Shaping a minibinder against a putative pre-16S rRNA nuclease

An isoleucine, set in a loop between a histidine and a leucine, lies in the middle of the site considered here. It belongs to the target, a putative pre-16S rRNA nuclease from Actinomycetota, and the binder is a helical protein of 70 residues. None of these binders has been made or assayed, so every structure and every effect on binding is a prediction.

Target sequence: MEEKNQQSPTVNGPLMGLDIGKVRIGVALSDLSHILASPHATIMRTSDEGAIDEILQVVREKKVVGIVAGIPKSLKAHNAIAQEQTEEFLDKLAEKTNIQIIGVDERFTTVLAAQQLRALGHDSRSMKSKIDATAAAGILQSYLDSHDHIQ

Starting binder: SREEERRRYREYRAIMRILLIELIVEFREGGISEDELRRRAQEDAEKYFPGYPEYQRIFMNALEYIAFNQ

Here is the predicted structure of the unmutated complex.
């Protein structure tokens, strides 16, 4: 690794992206070389504990090695409540897994073209499902593009 | 230099991303076969990453995962 303490995760496995909304959580996964983020699923947030269990089932099934989650920040912010609520959810998630969780500023995330999203989405069942997973893919893709190292 | 290698890889990653998307679109929407997908991917790898077999391998591994294992 080029940085002794900054580079994580470095093992073989996809990264997961999360877009944590009030009622739904968008989930994205990368490939094993961390080149391309793809929408994966939308999880209903009927309870935080249930949603976390579903996230961790995907982590286990897909052998995810790191989680990248968007943090809703604003340059003019009245987003203090949304940020705090998102960070509280991530704290709960962190209590239930050893997987590193990295928060990223949503304001500068990648917007994926419609054609890219169409081609990459396997499990889109509705427009709402596709929208949430799409946002998660944008968050994850932005992270991948700024952490460009060979594994 | 290490910085030069990072810059080169970053540029090639951007190319990989574009090529992967185009290949996957043709596979899922254009209906090309698995063999044709792999053949085109190998052609792209050789064309766009000449002299960088590690980048070619990274590209082909990413394609296989996205198309068949994700």
């Amino acid at each position: 690794m080029e940085e002794k303490n900054q580079q994580s995760p470095t093992v073989n496995g996809p990264l997961m992206g999360l877009d944590i909304g009030k009622v739904r959580i968008g989930v994205a996964l990368s490939d094993l070389s961390h080149i391309l983020a793809s929408p994966h699923a939308t999880i209903m947030r009927t309870s935080d504990e249930g949603a976390i269990d579903e996230i961790l089932q995907v982590v286990r099934e897909k052998k995810v090695v790191g989680i990248v989650a968007g943090i809703p920040k604003s340059l003019k912010a009245h987003n203090a409540i949304a940020q705090e609520q998102t960070e509280e959810f991530l704290d709960k998630l962190a209590e239930k897994t050893n997987i590193q969780i990295i928060g990223v500023d949503e304001r500068f995330t990648t917007v994926l073209a419609a054609q890219q999203l169409r081609a990459l989405g396997h499990d889109s069942r509705s427009m709402k499902s596709k929208i949430d997973a799409t946002a998660a893919a944008g968050i994850l893709q932005s992270y991948l593009d700024s952490h460009d190292h060979i594994q | 230099s290490r910085e030069e290698e990072r810059r080169r890889y970053r540029e090639y990653r951007a190319i990989m991303r574009i090529l992967l998307i185009e290949l996957i679109v043709e596979f899922r929407e254009g209906g090309i076969s698995e063999d044709e997908l792999r053949r085109r991917a190998q052609e792209d790898a050789e064309k766009y990453f000449p002299g960088y077999p590690e980048y070619q391998r990274i590209f082909m591994n990413a394609l296989e995962y996205i198309a068949f294992n994700q």

That isoleucine is the target's I35. The binder's first helix runs past it, reaching from the target's acidic D145 and D148 to the region around A119, while its third helix faces the target's D31, L32 and I150. Each round mutates the reference, meaning the best design so far, and is judged against it.

Round 1 makes E54→L in the binder's third helix, and predicted binding is essentially unchanged. The glutamate only grazes the target's I150, and the leucine finds no lasting partner, so there seems little to gain or lose here. The starting design remains the reference.

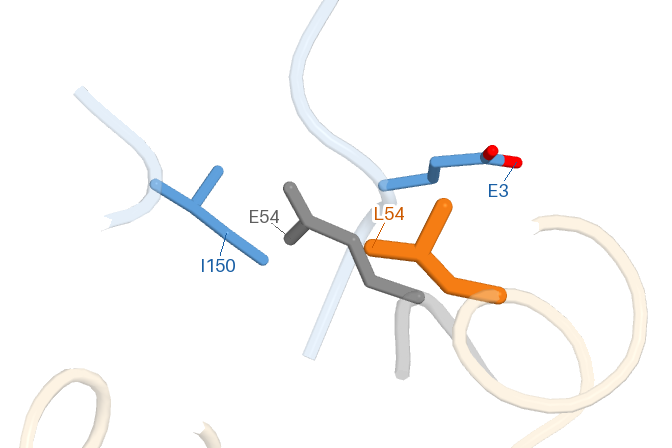
E54→L near the target's I150, with the old side chain in gray, the new one in orange and target residues in blue. The close-ups each come from a single predicted structure, whose polar contacts are dashed; only those that persist from model to model count as bonds in the text.

Round 2 tries Q70→M at the binder's C-terminus, with no appreciable predicted effect. Glutamine hydrogen-bonds to the target's S38 and to the backbone of L29, whereas methionine simply rests against both. Either the packing compensates or these bonds, on a presumably mobile chain end, are worth little. Q70 stays.

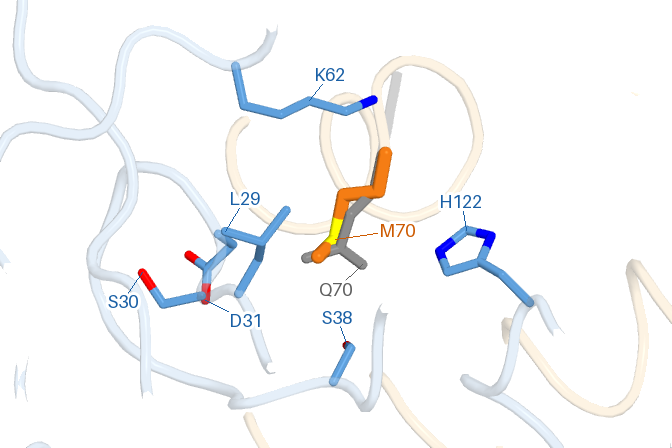
Q70→M with the target's L29, S30, D31 and S38.

Round 3 combines R13→K in the first helix with Y65→M in the third, and the result is a large predicted loss. R13 donates hydrogen bonds to the target backbone at H34 and L144, forms a salt bridge with D145 and lies against I35, L144 and D148. Y65 covers the target's D31 and L32. Lysine keeps the charge but lacks arginine's broad array of donors, and methionine lacks the flat ring. The variant cannot be placed reliably on the target, and either mutation could be responsible. Both are dropped.

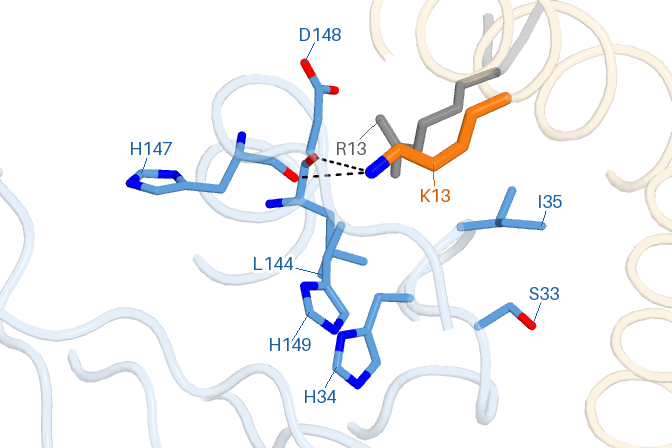
R13→K with the target's H34, I35, L144 and D148.

In round 4, L20→K sharply reduces predicted binding. This first-helix leucine sits against the target's I35, and with lysine the model yields no trustworthy complex. A likely reason is that the charged amine would have to shed water beside a hydrocarbon side chain that offers nothing in return.

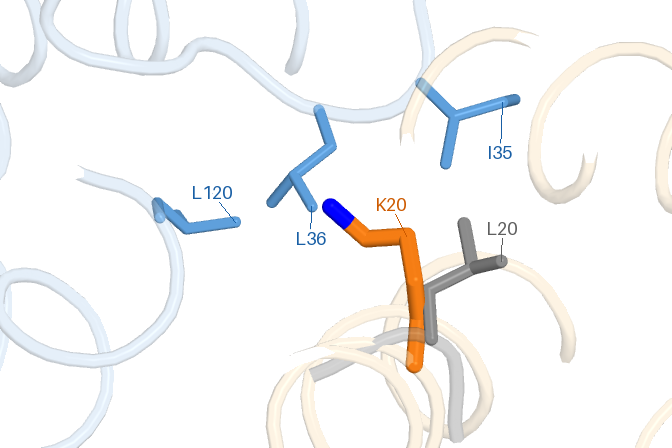
L20→K, laid onto the earlier design's pose, with the target's I35, L36 and L120.

Round 5 tests A62→N, which is expected to hurt badly. The third-helix alanine lies against the target's D31, and the variant's placement is uncertain. Asparagine is larger, more polar and less comfortable in a helix, so it may crowd a spot where the two proteins approach closely. Alanine is retained.

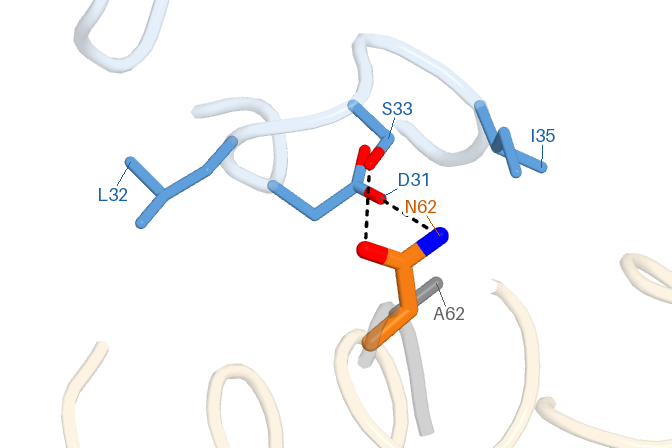
A62→N with the target's D31, L32, S33 and I35.

Round 6 reverses a charge with R6→E, and predicted binding holds about level. The arginine, early in the first helix, only brushes the target's D148, and the glutamate makes no consistent contact. Charge probably matters little at such a peripheral position, and the reference is kept.

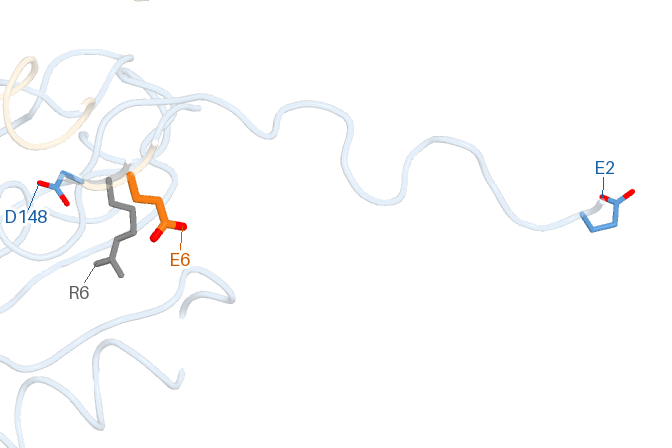
R6→E with the target's E2 and D148.

Round 7 brings L20→H and a predicted loss, though a smaller one than with lysine. Leucine's contact with the target's I35 gives way to a complex too uncertain to interpret. Histidine is mostly uncharged, but its flat, polar ring is plausibly still a poor partner for an aliphatic surface. L20 stays.

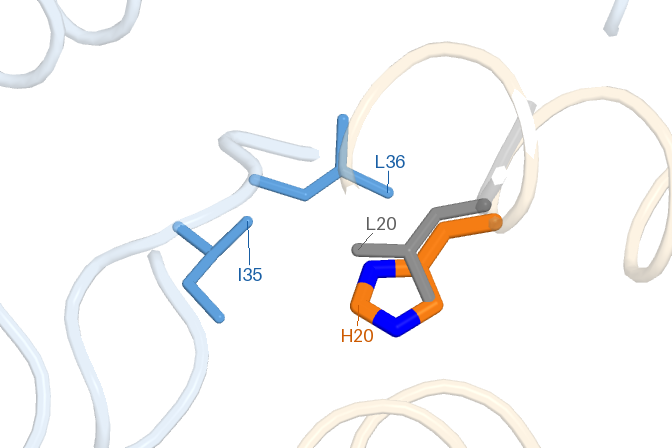
L20→H with the target's I35 and L36.

With I66→R in round 8, predicted binding is reduced. The third-helix isoleucine touches the target's D31 and L36. Arginine could in principle pair with the aspartate, but no dependable binding arrangement emerges. A long charged chain may be a poor replacement for a compact group covering L36, and the mutation is set aside.

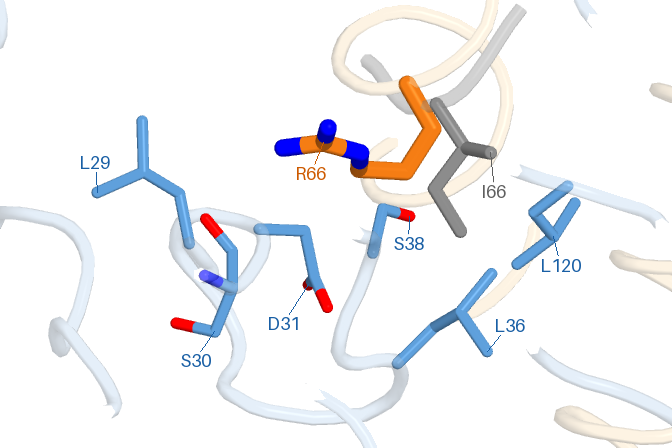
I66→R with the target's D31, L36 and S38.

Round 9 pairs I58→E with A62→N, and together they are expected to hurt. The binder's I58 lies against the target's I35 and I150, so glutamate would put a charge among nonpolar groups, while asparagine replaces the alanine next to D31. The complex is again poorly defined. A62→N is unfavorable by itself, so the loss cannot be pinned on the glutamate. Neither is kept.

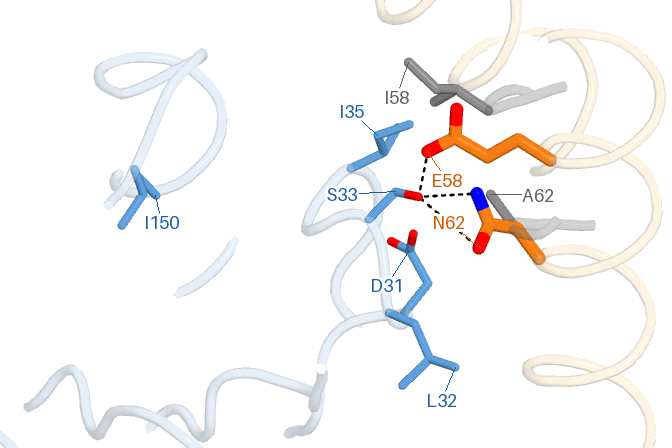
I58→E and A62→N with the target's D31, I35 and I150.

Round 10 makes R13→E and Y65→R, for a predicted loss. Glutamate cannot donate R13's hydrogen bonds to the target backbone, and it would face the like charges of D145 and D148. Arginine removes the aromatic cover over the target's D31 and L32. With no credible complex and two mutations at once, the causes cannot be separated, and the starting design stands.

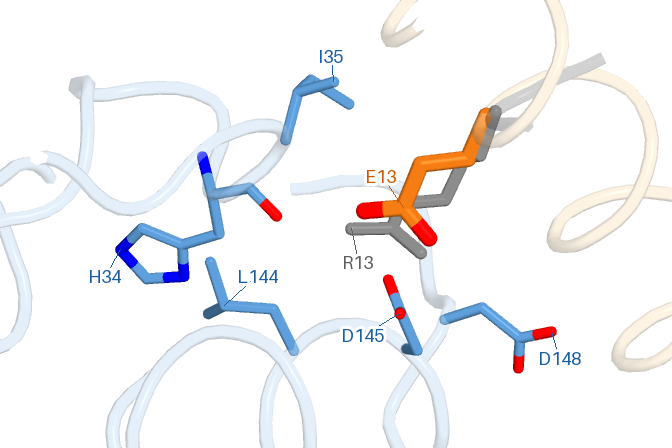
R13→E, laid onto the earlier design's pose, with the target's H34, I35, D145 and D148.

Round 11 changes I24→L and R28→F near the end of the first helix, and predicted binding is greatly improved. Previously I24 touches the target's A119, while R28 hydrogen-bonds to H122 and the backbone of A119. Now L24 lightly contacts the target's L36 and L120, and F28 lies against L120 and D123, with its backbone hydrogen-bonded to S124.

The effects spread. The binder's L20 reaches the target's L36, F27 meets R125, and the backbone of A67 hydrogen-bonds to R125, although the R13 salt bridge to D145 and the E29 salt bridge to R118 disappear. A more nonpolar surface seems to let the target's loop around S124 settle against the binder. Neither mutation is tested alone, so the credit is shared, and both enter the new reference.

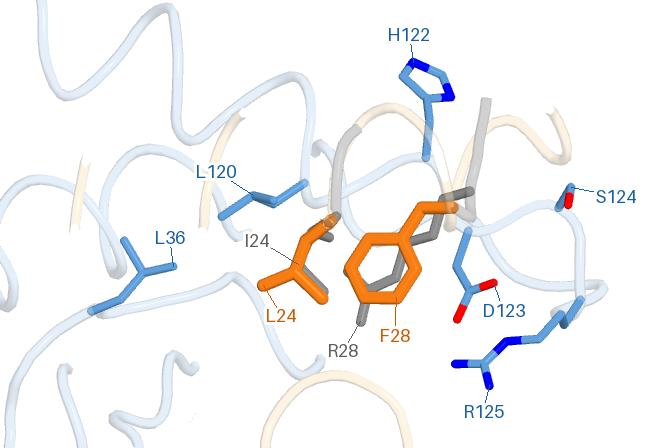
I24→L and R28→F, with the old binder laid onto the new pose, beside the target's L36, L120, D123, S124 and R125.

Round 12 tries L20→V and produces a large predicted loss. Leucine now contacts both I35 and L36 of the target, but the shorter valine only just reaches L36. Farther along, the binder's F27 loses R125 and F28 loses L120. Taken with lysine and histidine, this suggests that position 20 needs leucine's reach as well as its nonpolar character. The leucine is kept.

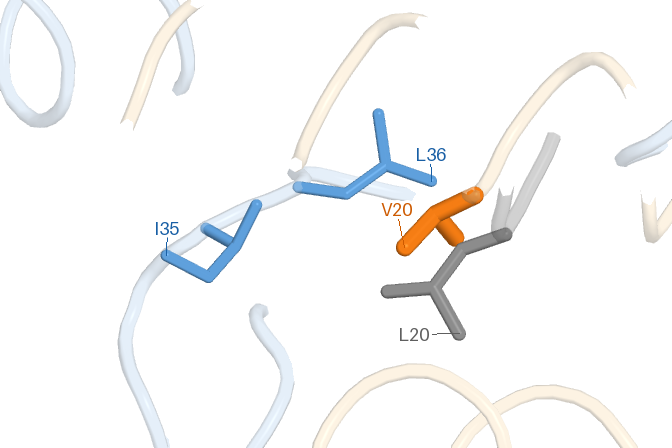
L20→V with the target's I35 and L36.

In round 13, R10→Q leaves predicted binding much as it was. In the current reference, this first-helix arginine rests against the target's D148 without its original salt bridge. Glutamine keeps the contact and adds a hydrogen bond to D148, so a positive charge appears dispensable here. The reference does not change.

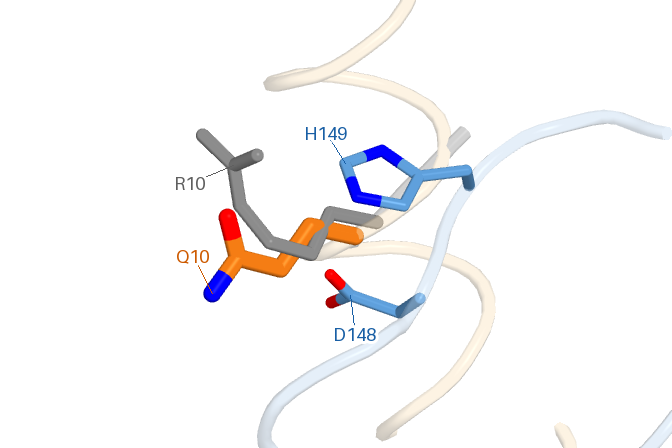
R10→Q with the target's D148 and H149.

Round 14 makes R13→Y, and predicted binding is strongly reduced. Arginine hydrogen-bonds to the target backbone at H34 and touches I35 and D148. Tyrosine bonds to the backbone of I35 instead and lies against I35 and H149, while the binder's R10, V25 and F27 lose contacts. The rigid ring may shift the whole helix. This single mutation points to the importance of R13, in keeping with the earlier lysine and glutamate pairs, and arginine stays.

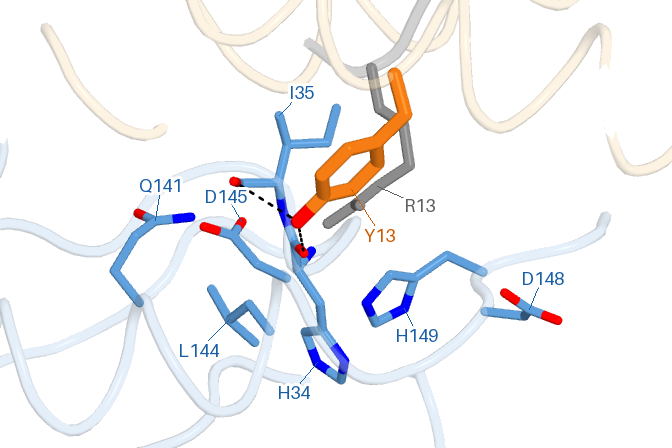
R13→Y with the target's H34, I35, D148 and H149.

Round 15 combines R10→K with R17→E, at a heavy predicted cost. R10 touches the target's D148, and R17, two helical turns along, forms a salt bridge with D145. The variant has no well-defined placement. Since position 10 tolerates glutamine, the likelier cause is the glutamate at 17 repelling D145, although that mutation is not isolated. Both are discarded.

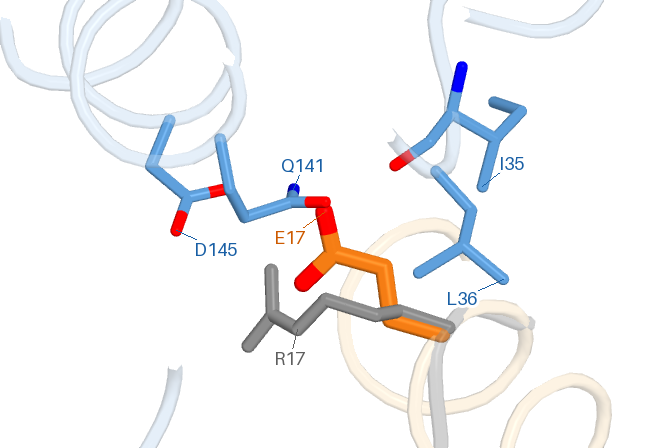
R17→E, laid onto the earlier design's pose, with the target's Q141 and D145.

Round 16 swaps isomers with I66→L, which is expected to hurt. Both side chains touch the target's D31 and L36, so the local contacts do not explain the result. Elsewhere, the binder's F28 loses L120 and its hydrogen bonding to S124, hinting that a small change in shape disturbs the neighboring loop contacts. Isoleucine remains.

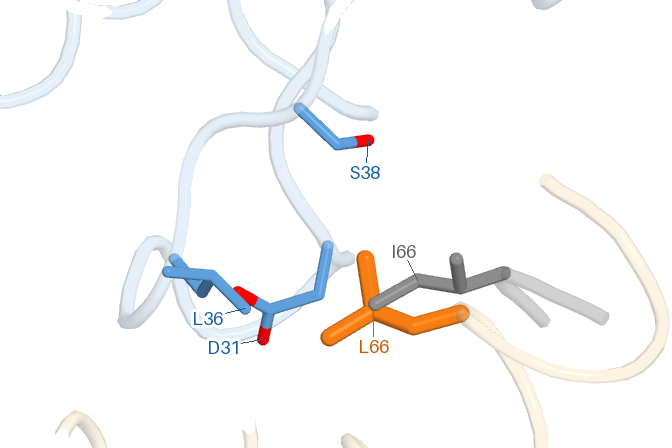
I66→L with the target's D31, L36 and S38.

Round 17 tests R10→N, and the outcome is a predicted gain. Asparagine keeps the contact with the target's D148 and adds a hydrogen bond to the backbone of H149. The binder's R13 now also hydrogen-bonds to H149 and Y9 reaches Q151, though I58 leaves I35. Being shorter than glutamine, asparagine may hold its amide where it can secure the target's C-terminal tail. N10 joins the reference.

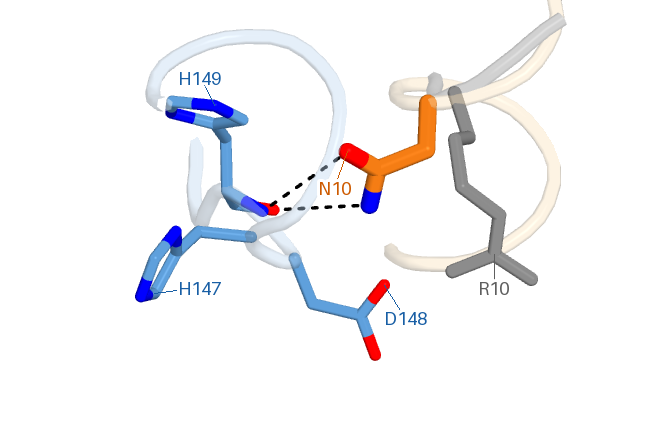
R10→N with the target's H147, D148 and H149.

In round 18, I18→Q in the first helix improves predicted binding. Isoleucine has no consistent target partner, and glutamine only skims the target's L112. The larger changes involve its neighbors: the binder's R17 leaves Q141 to lie against L112 and D145, and I21 also reaches L112. The benefit is probably indirect, with a polar, helix-friendly residue at the rim letting those side chains settle. Q18 is carried forward.

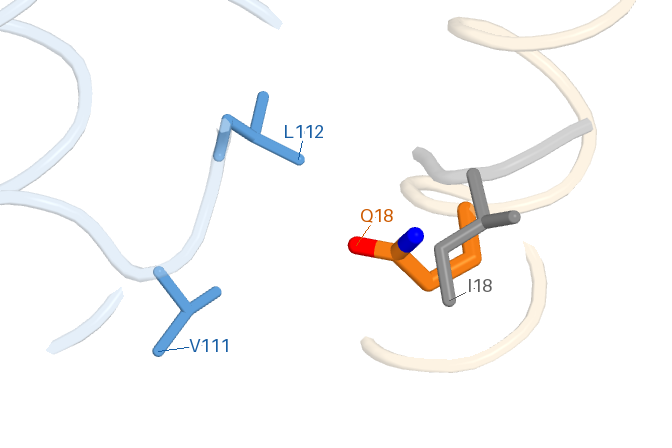
I18→Q with the target's V111 and L112.

The best design overall carries R10→N, I18→Q, I24→L and R28→F. Its predicted binding is greatly improved over the start, and its interface is modelled with confidence.

Final binder: SREEERRRYNEYRAIMRQLLIELLVEFFEGGISEDELRRRAQEDAEKYFPGYPEYQRIFMNALEYIAFNQ

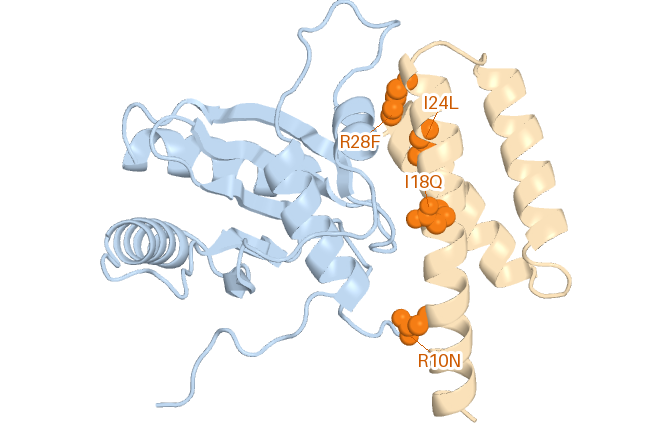
The final complex, with the target in pale blue, the binder in pale orange and the side chains that differ from the start as orange spheres.

The predictions favor a nonpolar center over the target's I35 and L36, supplied by the binder's M16, L20 and I21, with I66 alongside. Shape counts as much as hydrophobicity: position 20 prefers leucine to valine, and position 66 prefers isoleucine to leucine. Toward the target's L120 and its loop around S124, they favor L24 and F28 as a pair. Against the target's D31, they favor a small alanine at 62, while the need for Y65 and I58 is less certain because neither is changed alone.

On the polar side, the predictions favor arginine at binder position 13, bonding to the target's H34 backbone and to H149, and probably arginine at 17 opposite D145. Asparagine suits position 10 beside the target's tail, and glutamine suits the rim at 18. Positions 6, 54 and 70 tolerate the substitutions tried on the starting design. The changes to avoid are charged or polar side chains at 20 and 66, added polar bulk at 62, an aromatic ring at 13 and, most likely, acidic residues facing the target's D145.